How does an antibody hold a surface where greasy and charged side chains sit side by side? This site on an NlpC/P60 domain-containing protein from Sphingomonadales mixes flexible methionines, which favour burial, with acids and arginines that are costly to pull out of water without a polar partner.

The target sequence: MSAVVAAAREMMGLRFRLHGRGMDGVDCVGLVAMALDLQAVPTGYGLRGGRPDRVASLLDERLRRVAGRAAGDLLLLQAGPGQLHLAIWTGDGLVHADAGLGRVVERPGEPPWPVIGAWRLSGG

The starting antibody Fv: VH: QVQLVQSGAEVKKPGASVKVSCKAFGYTFTDYNIHWVRQAPGQGLEWVGWINTYAGVTNYAQKFQGRVTMTRDTSISTAYMELSRLRSDDTAVYYCARLNSLRRLNDHGEYWGQGTMVTVSS VL: DIQMTQSPSSVSASVGDRVTIACRASQSVNTAVNWYQQRPGKAPQLLIYAASSLQSGVPSRFSGSGSGTDFTLTINSLQPEDFATYYCQQYWSPPLTFGGGTKLEIK

Here is the predicted structure of the unmutated complex.
Amino acid sequence: MSAVVAAAREMMGLRFRLHGRGMDGVDCVGLVAMALDLQAVPTGYGLRGGRPDRVASLLDERLRRVAGRAAGDLLLLQAGPGQLHLAIWTGDGLVHADAGLGRVVERPGEPPWPVIGAWRLSGG
Amino acid sequence: QVQLVQSGAEVKKPGASVKVSCKAFGYTFTDYNIHWVRQAPGQGLEWVGWINTYAGVTNYAQKFQGRVTMTRDTSISTAYMELSRLRSDDTAVYYCARLNSLRRLNDHGEYWGQGTMVTVSS
Amino acid sequence: DIQMTQSPSSVSASVGDRVTIACRASQSVNTAVNWYQQRPGKAPQLLIYAASSLQSGVPSRFSGSGSGTDFTLTINSLQPEDFATYYCQQYWSPPLTFGGGTKLEIK
């Protein structure tokens, strides 16, 4: 099992909390930051109204952009008009912080939203 | 107050299986994962694996893959570790624990069960 | 797997001494290192987490340092209750792995 997928699955059941970055709750940025160990993730930026090219540029600074999908990849998703979302691809589903369910969950199958791009840890 | 209480000591023959229980008190069981760590007599600590108590997903150390099964029953706040095809070198104290793990910061302390001695003798 | 190499395997010291225990990871674990104290017949107790953070209720004579691959636990002014076995442990990546232990004995 990918170390990133193991970390994401360890966090299943954590409560959703907007701007959350710890054991008391996470949002989608918090989940991927912890799973990928991305230090210095800005807490003040929002995915609502965010531009896909700006978020992609931030991800490029720390991760390798990839064309396909493999277990442990970070996915940038278009969850709605002007609304971006982040998730961890498990190989056969995704782990994400679900605001509607209020928890970090794994959703089996293909991503339910358009995939804007994918990123991978170097060497991992 | 947080407490993990384990089932009692077991004596088994080679080839048998053992199932150790770990009942959680004093916190919301599904908010924290349970790890299993063993210690053979006079030896160091060895991680066996963990279970996500919310989702039931598991991660096992490679050496135990295929012989260990970790489960939980959320209705009674209890985790289980079953080890099959026992050998004499499985003789150890088996601990369950709420550990600092996998990039999750532990800001609420760690808690260990009292340990369960499993003796495998021919 | 990330191996944690701990040294020395044992140390003999007197009450009041300063003791340093070393731990080396086979690859970088950032600061994801715990230190445990274990007395005979008891479960391990967490002393230090995140390489250098003191767990609540642990006396200030214990300290930890390091990042990456090299880590140390220091005990200043040993007390009689400090004679025990000490373990480092990485939690950066599964499997979680422990050092081989350091038995601290009274001289």

All structures and binding effects here are computed, not measured. Residues are numbered sequentially along each chain, not by an antibody scheme. Each trial edits the best design so far, called the template.

Say we engineer heavy L105R/light W92R into the binder. Gain, loss, or no real change in binding?

Result: A large predicted gain, and this becomes the template. Light Trp92 rests against target Asp37, and arginine keeps that contact while adding a salt bridge. Heavy residue 105 merely loses a glancing touch on target Met23, so the charge pair is the likelier cause, though neither edit is tested alone.

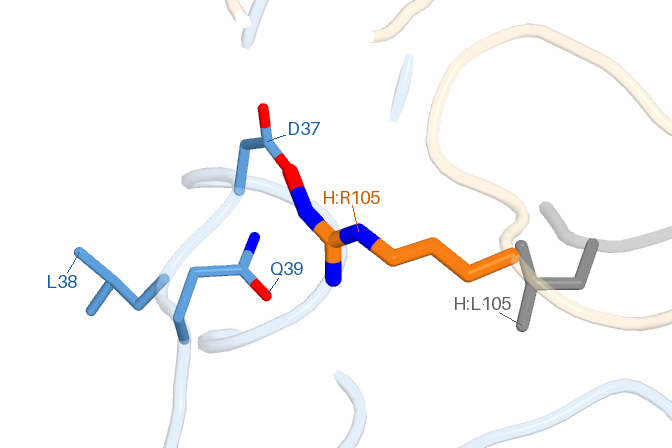
Heavy L105R, with the old side chain in gray, the new one in orange, and target Asp37, Leu38 and Gln39 in blue. Here and below, any dashes link polar atoms that lie close in one sampled model; the text counts only contacts that most of the models share.

Would you keep the heavy Y54L/light R92K variant or drop it?

Result: Drop it; predicted binding suffers badly. In the template, heavy Tyr54 lies against target Met12, Gly13 and Arg103, while light Arg92 pairs with target Asp37. The variant cannot be placed reliably. Lysine preserves the charge, which casts suspicion on the lost aromatic ring, but either edit could be responsible.

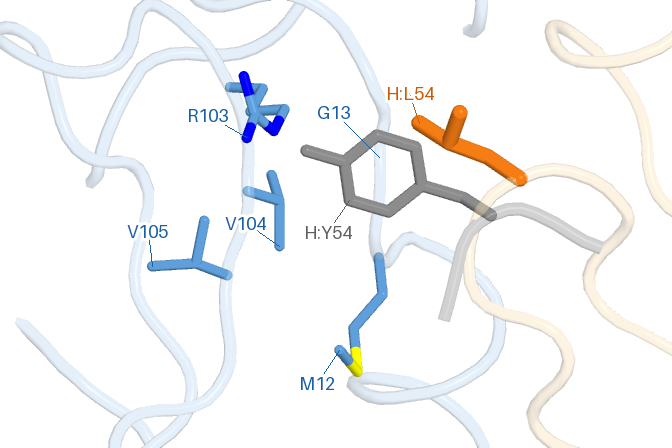
Heavy Y54L with target Met12, Gly13 and Arg103.

Where does heavy Y54P/S101F stand relative to the template in binding the target?

Result: Far behind in the prediction, with no trustworthy bound structure. Proline removes the ring that heavy Tyr54 lays on the target and constrains the loop's backbone. Phenylalanine adds bulk where heavy Ser101 only grazes target Glu10. Either could upset the fit.

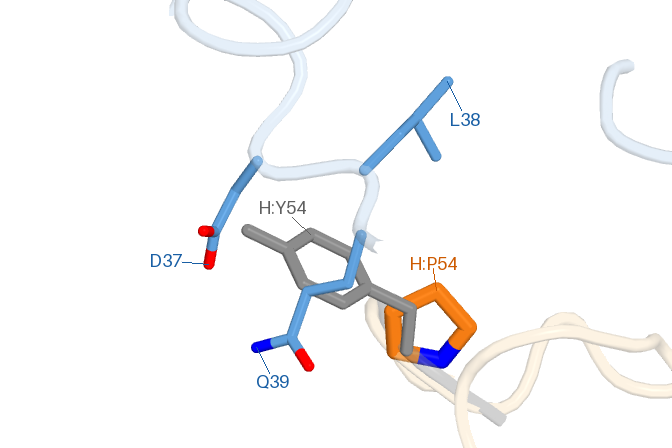
Heavy Y54P with target Asp37, Leu38 and Gln39, the old binder overlaid on the new pose.

How would you characterise the effect of heavy R103I/R104K on binding?

Result: Unfavourable; predicted binding falls. Heavy Arg103 contacts target Met34 and Asp37 and hydrogen-bonds to the backbone of Ala35. Isoleucine reaches target Met11 and Met34, but its side chain cannot make that bond. Heavy residue 104 has no lasting contact in either form, so trading a polar contact for a greasy one probably explains the cost.

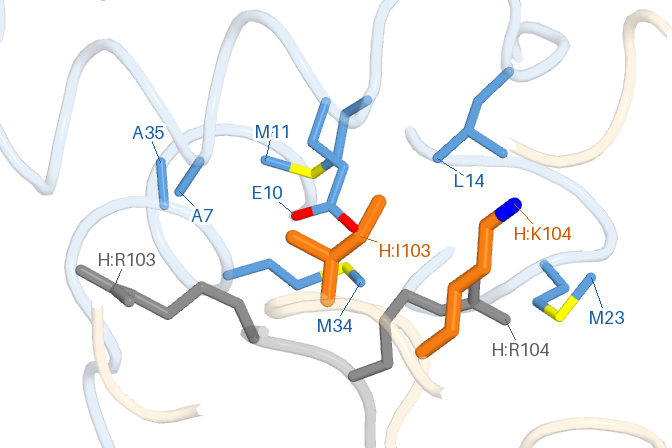
Heavy R103I/R104K with target residues including Met11, Met34 and Ala35.

Is it true that heavy D31Y/R103P would leave binding unaffected?

Result: No, binding is predicted to drop sharply. Tyrosine cannot reproduce the salt bridge from heavy Asp31 to target Arg103. Proline, meanwhile, lacks the reach that takes the heavy chain's own Arg103 to target Met34, Ala35 and Asp37. No dependable complex emerges, plausibly because two polar attachments go at once.

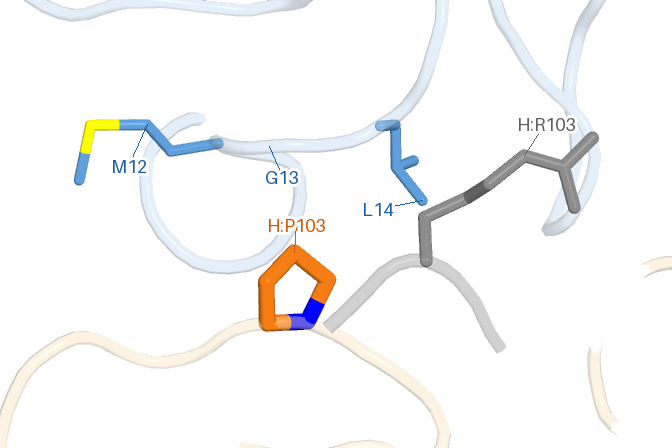
Heavy R103P with target Met12, Gly13 and Leu14, the old binder overlaid on the new pose.

Say we build in heavy N100R/light P94L. Gain, loss, or no real change?

Result: A large predicted loss. In the template, heavy Asn100 brushes target Met23 and light Pro94 sits against target Ala6. Both replacements are bigger and might crowd the interface, but the variant's placement is too uncertain to tell.

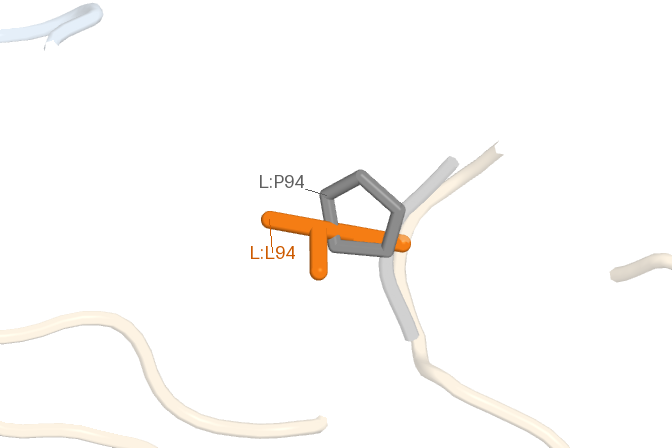
Light P94L, the old binder overlaid on the new pose, with no target residue near enough to draw.

Would you keep or drop heavy N33Y/light P94M?

Result: Drop it; modelled binding is far weaker, and no clear binding mode appears. Heavy Asn33 hydrogen-bonds to the backbone of target Glu10, a geometry that the much longer tyrosine is unlikely to match. Flexible methionine also replaces the compact light Pro94 beside target Ala6, so the blame cannot be divided.

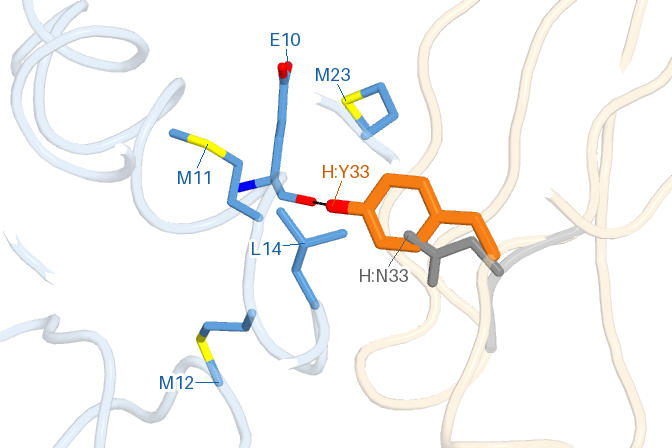
Heavy N33Y with target Glu10, Met11 and Met12, the old binder overlaid on the new pose.

Where does heavy Y32F/light P94A stand against the template?

Result: Far behind in predicted binding, without a convincing docked structure. Heavy Tyr32, which leans on target Met23, loses only its hydroxyl. Alanine is small, so if light residue 94 is responsible, crowding is not the whole story. Proline's rigidity may shape the loop facing target Ala6.

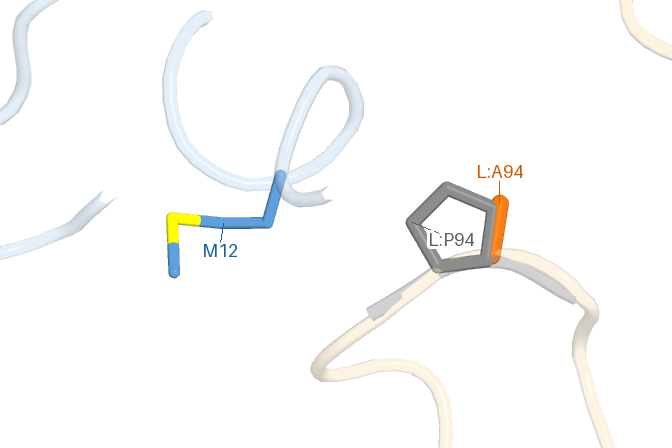
Light P94A with target Met12, the old binder overlaid on the new pose.

What effect does heavy S101V/light Q27D have on binding?

Result: Strongly unfavourable, by prediction. Valine skims target Glu10 just as serine does, and light residue 27 makes no stable contact either way. Yet the binder shifts, separating heavy Leu102 from target Ala7 and heavy Arg103 from target Met34. The edited residues' own contacts do not explain the movement.

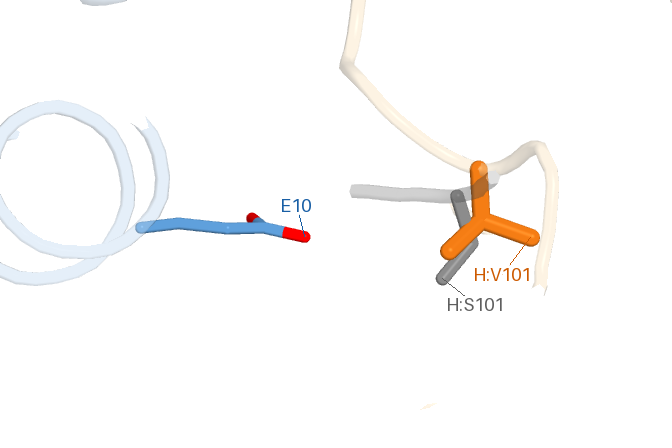
Heavy S101V with target Glu10.

Is it true that heavy R105H/light S93T would leave binding unchanged?

Result: No, predicted binding rises, and both edits join the template. Heavy residue 105 still has no settled contact, and light residue 93 still just grazes target Ala3. Nearby, however, heavy Arg104 now meets target Met34, which suggests an indirect effect on loop shape.

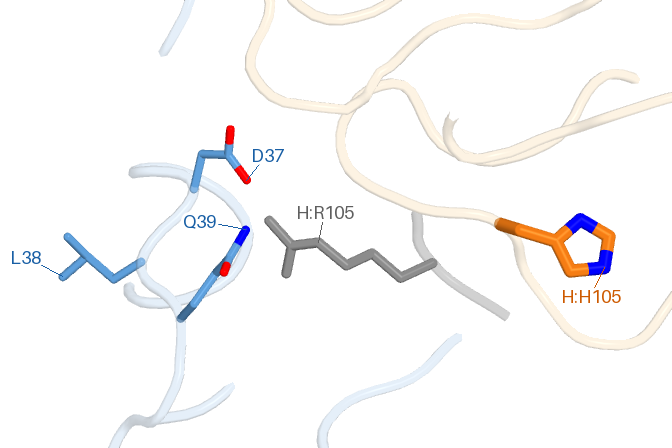
Heavy R105H with target Asp37, Leu38 and Gln39.

Say we introduce heavy R104M/D107Q. Gain, loss, or no real change?

Result: No real change in predicted binding, so the template stays. Heavy residue 104 exchanges target Met34 for Glu10, Met11 and Met23, and heavy Gln107 picks up a faint touch on target Asp24. Heavy Leu102 loses its backbone hydrogen bond to target Glu10, which may cancel the extra packing.

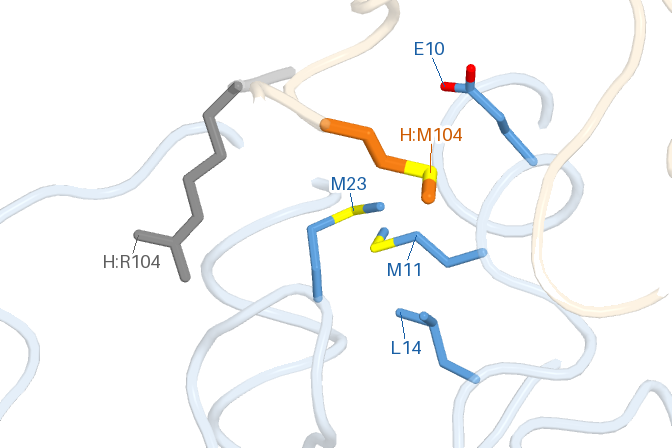
Heavy R104M with target Glu10, Met11, Leu14 and Met23, the old binder overlaid on the new pose.

Is heavy S101T/light P94L one to keep or to drop?

Result: Drop it; computed binding falls steeply, and the bound arrangement is unresolved. Threonine adds a branch where heavy Ser101 lightly touches target Glu10 and Met23, and leucine replaces the proline against target Ala6. Threonine is shaped like valine, so both edits echo earlier losses and neither can be singled out.

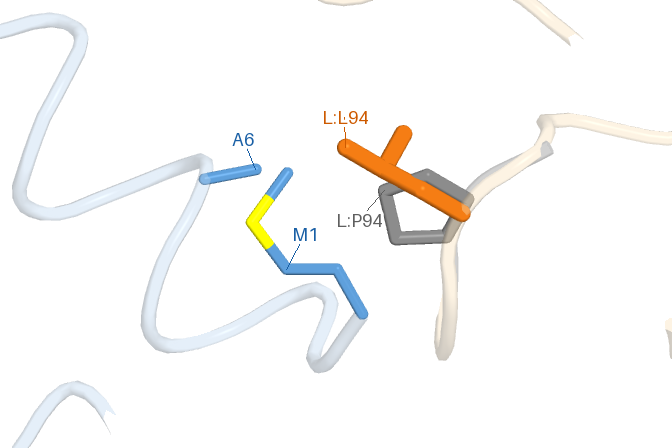
Light P94L with target Met1 and Ala6, the old binder overlaid on the new pose.

Where would you place heavy S101K/R104W relative to the template?

Result: Ahead in predicted binding, making it the new template. Where serine hardly engages, heavy Lys101 lies along target Met11 and Leu14 and hydrogen-bonds to the backbone of Met12, a good use for a greasy stem with a polar tip. Heavy residue 104 moves from target Met34 to Asp37. Heavy Leu102 gives up target Ala6, Ala7 and its bond to Glu10 for Met11 and Leu14, so the benefit may belong to the whole rearrangement.

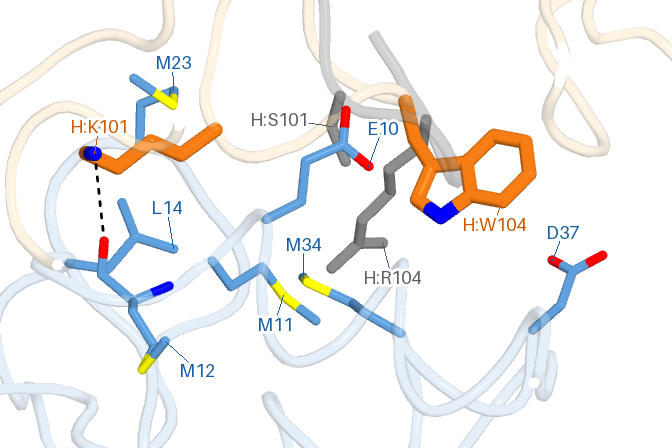
Heavy S101K/R104W with target residues including Met11, Met12, Leu14, Met34 and Asp37.

How would you describe the effect of heavy Y32L/Y54T?

Result: Very unfavourable for predicted binding, with no credible placement on the target. Heavy Tyr32 covers target Met23, and heavy Tyr54 covers target Met12, Gly13 and Arg103. Aromatic faces pair well with methionine's sulfur, and these smaller side chains probably cannot supply the same surface.

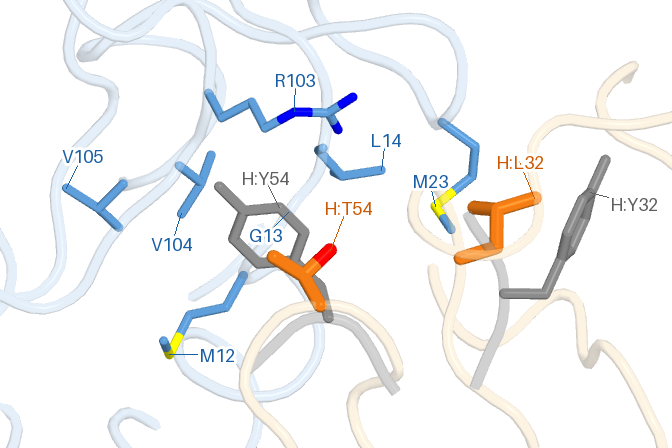
Heavy Y32L/Y54T with target residues including Met12, Gly13, Met23 and Arg103.

Is it true that heavy N100R/W104R would make no difference to binding?

Result: No, binding is expected to drop a long way. Heavy residue 100 loses its contact with target Met23, and heavy residue 104 returns from target Asp37 to Met34. Heavy Lys101 gains target Met23 but loses its bond to Met12, while heavy Leu102 leaves target Met11 and Leu14. Together the arginines appear to undo much of the loop's fit.

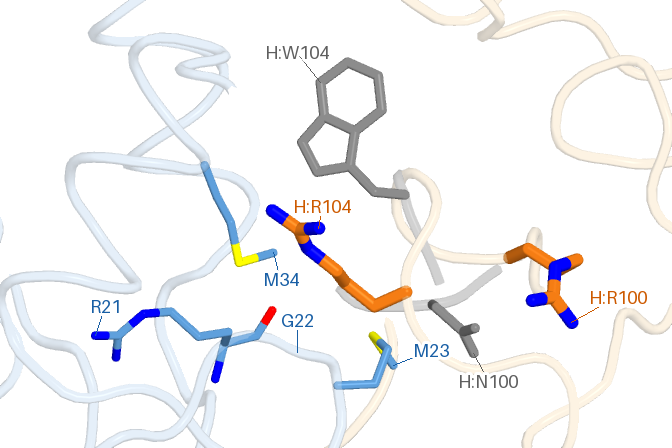
Heavy N100R/W104R with target Arg21, Gly22, Met23 and Met34, the old binder overlaid on the new pose.

The best design of the series carries heavy S101K/R104W/L105H and light W92R/S93T, and its predicted binding ranks far above the start.

Its sequence: VH: QVQLVQSGAEVKKPGASVKVSCKAFGYTFTDYNIHWVRQAPGQGLEWVGWINTYAGVTNYAQKFQGRVTMTRDTSISTAYMELSRLRSDDTAVYYCARLNKLRWHNDHGEYWGQGTMVTVSS VL: DIQMTQSPSSVSASVGDRVTIACRASQSVNTAVNWYQQRPGKAPQLLIYAASSLQSGVPSRFSGSGSGTDFTLTINSLQPEDFATYYCQQYRTPPLTFGGGTKLEIK

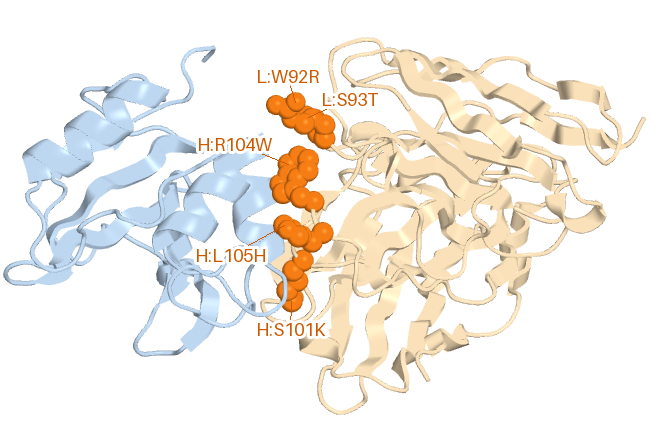
The final complex, with the target in pale blue, the binder in pale orange and side chains that differ from the start as orange spheres.

What does this target want? The predictions favour aromatic and aliphatic cover for its methionines. Heavy Tyr54, Ala55 and Val57 gather around target Met12, while heavy Tyr32, Asn100 and His108 meet target Met23. Heavy Lys101 and Leu102 lay their hydrocarbon portions across target Met11 and Leu14, and heavy Trp50 covers the target helix at Ala6, Arg9 and Glu10.

They also favour well-placed polar groups. Heavy Asn33, Asn52 and Lys101 hydrogen-bond to the target backbone between Arg9 and Met12. Target Asp37 receives a positive charge from light Arg92, a hydrogen bond from light Asn30 and packing from heavy Trp104.

Because the edits come in pairs, the warnings are inferences. The predictions argue against removing the ring of heavy Tyr54, replacing heavy Tyr32, heavy Arg103 or light Pro94, and putting arginine at heavy position 100. At heavy position 101, long, flexible lysine features in a gain, whereas valine, threonine and phenylalanine appear only in losses. Finally, extra greasy contact brings no predicted benefit by default, so weigh it against any hydrogen bond it displaces.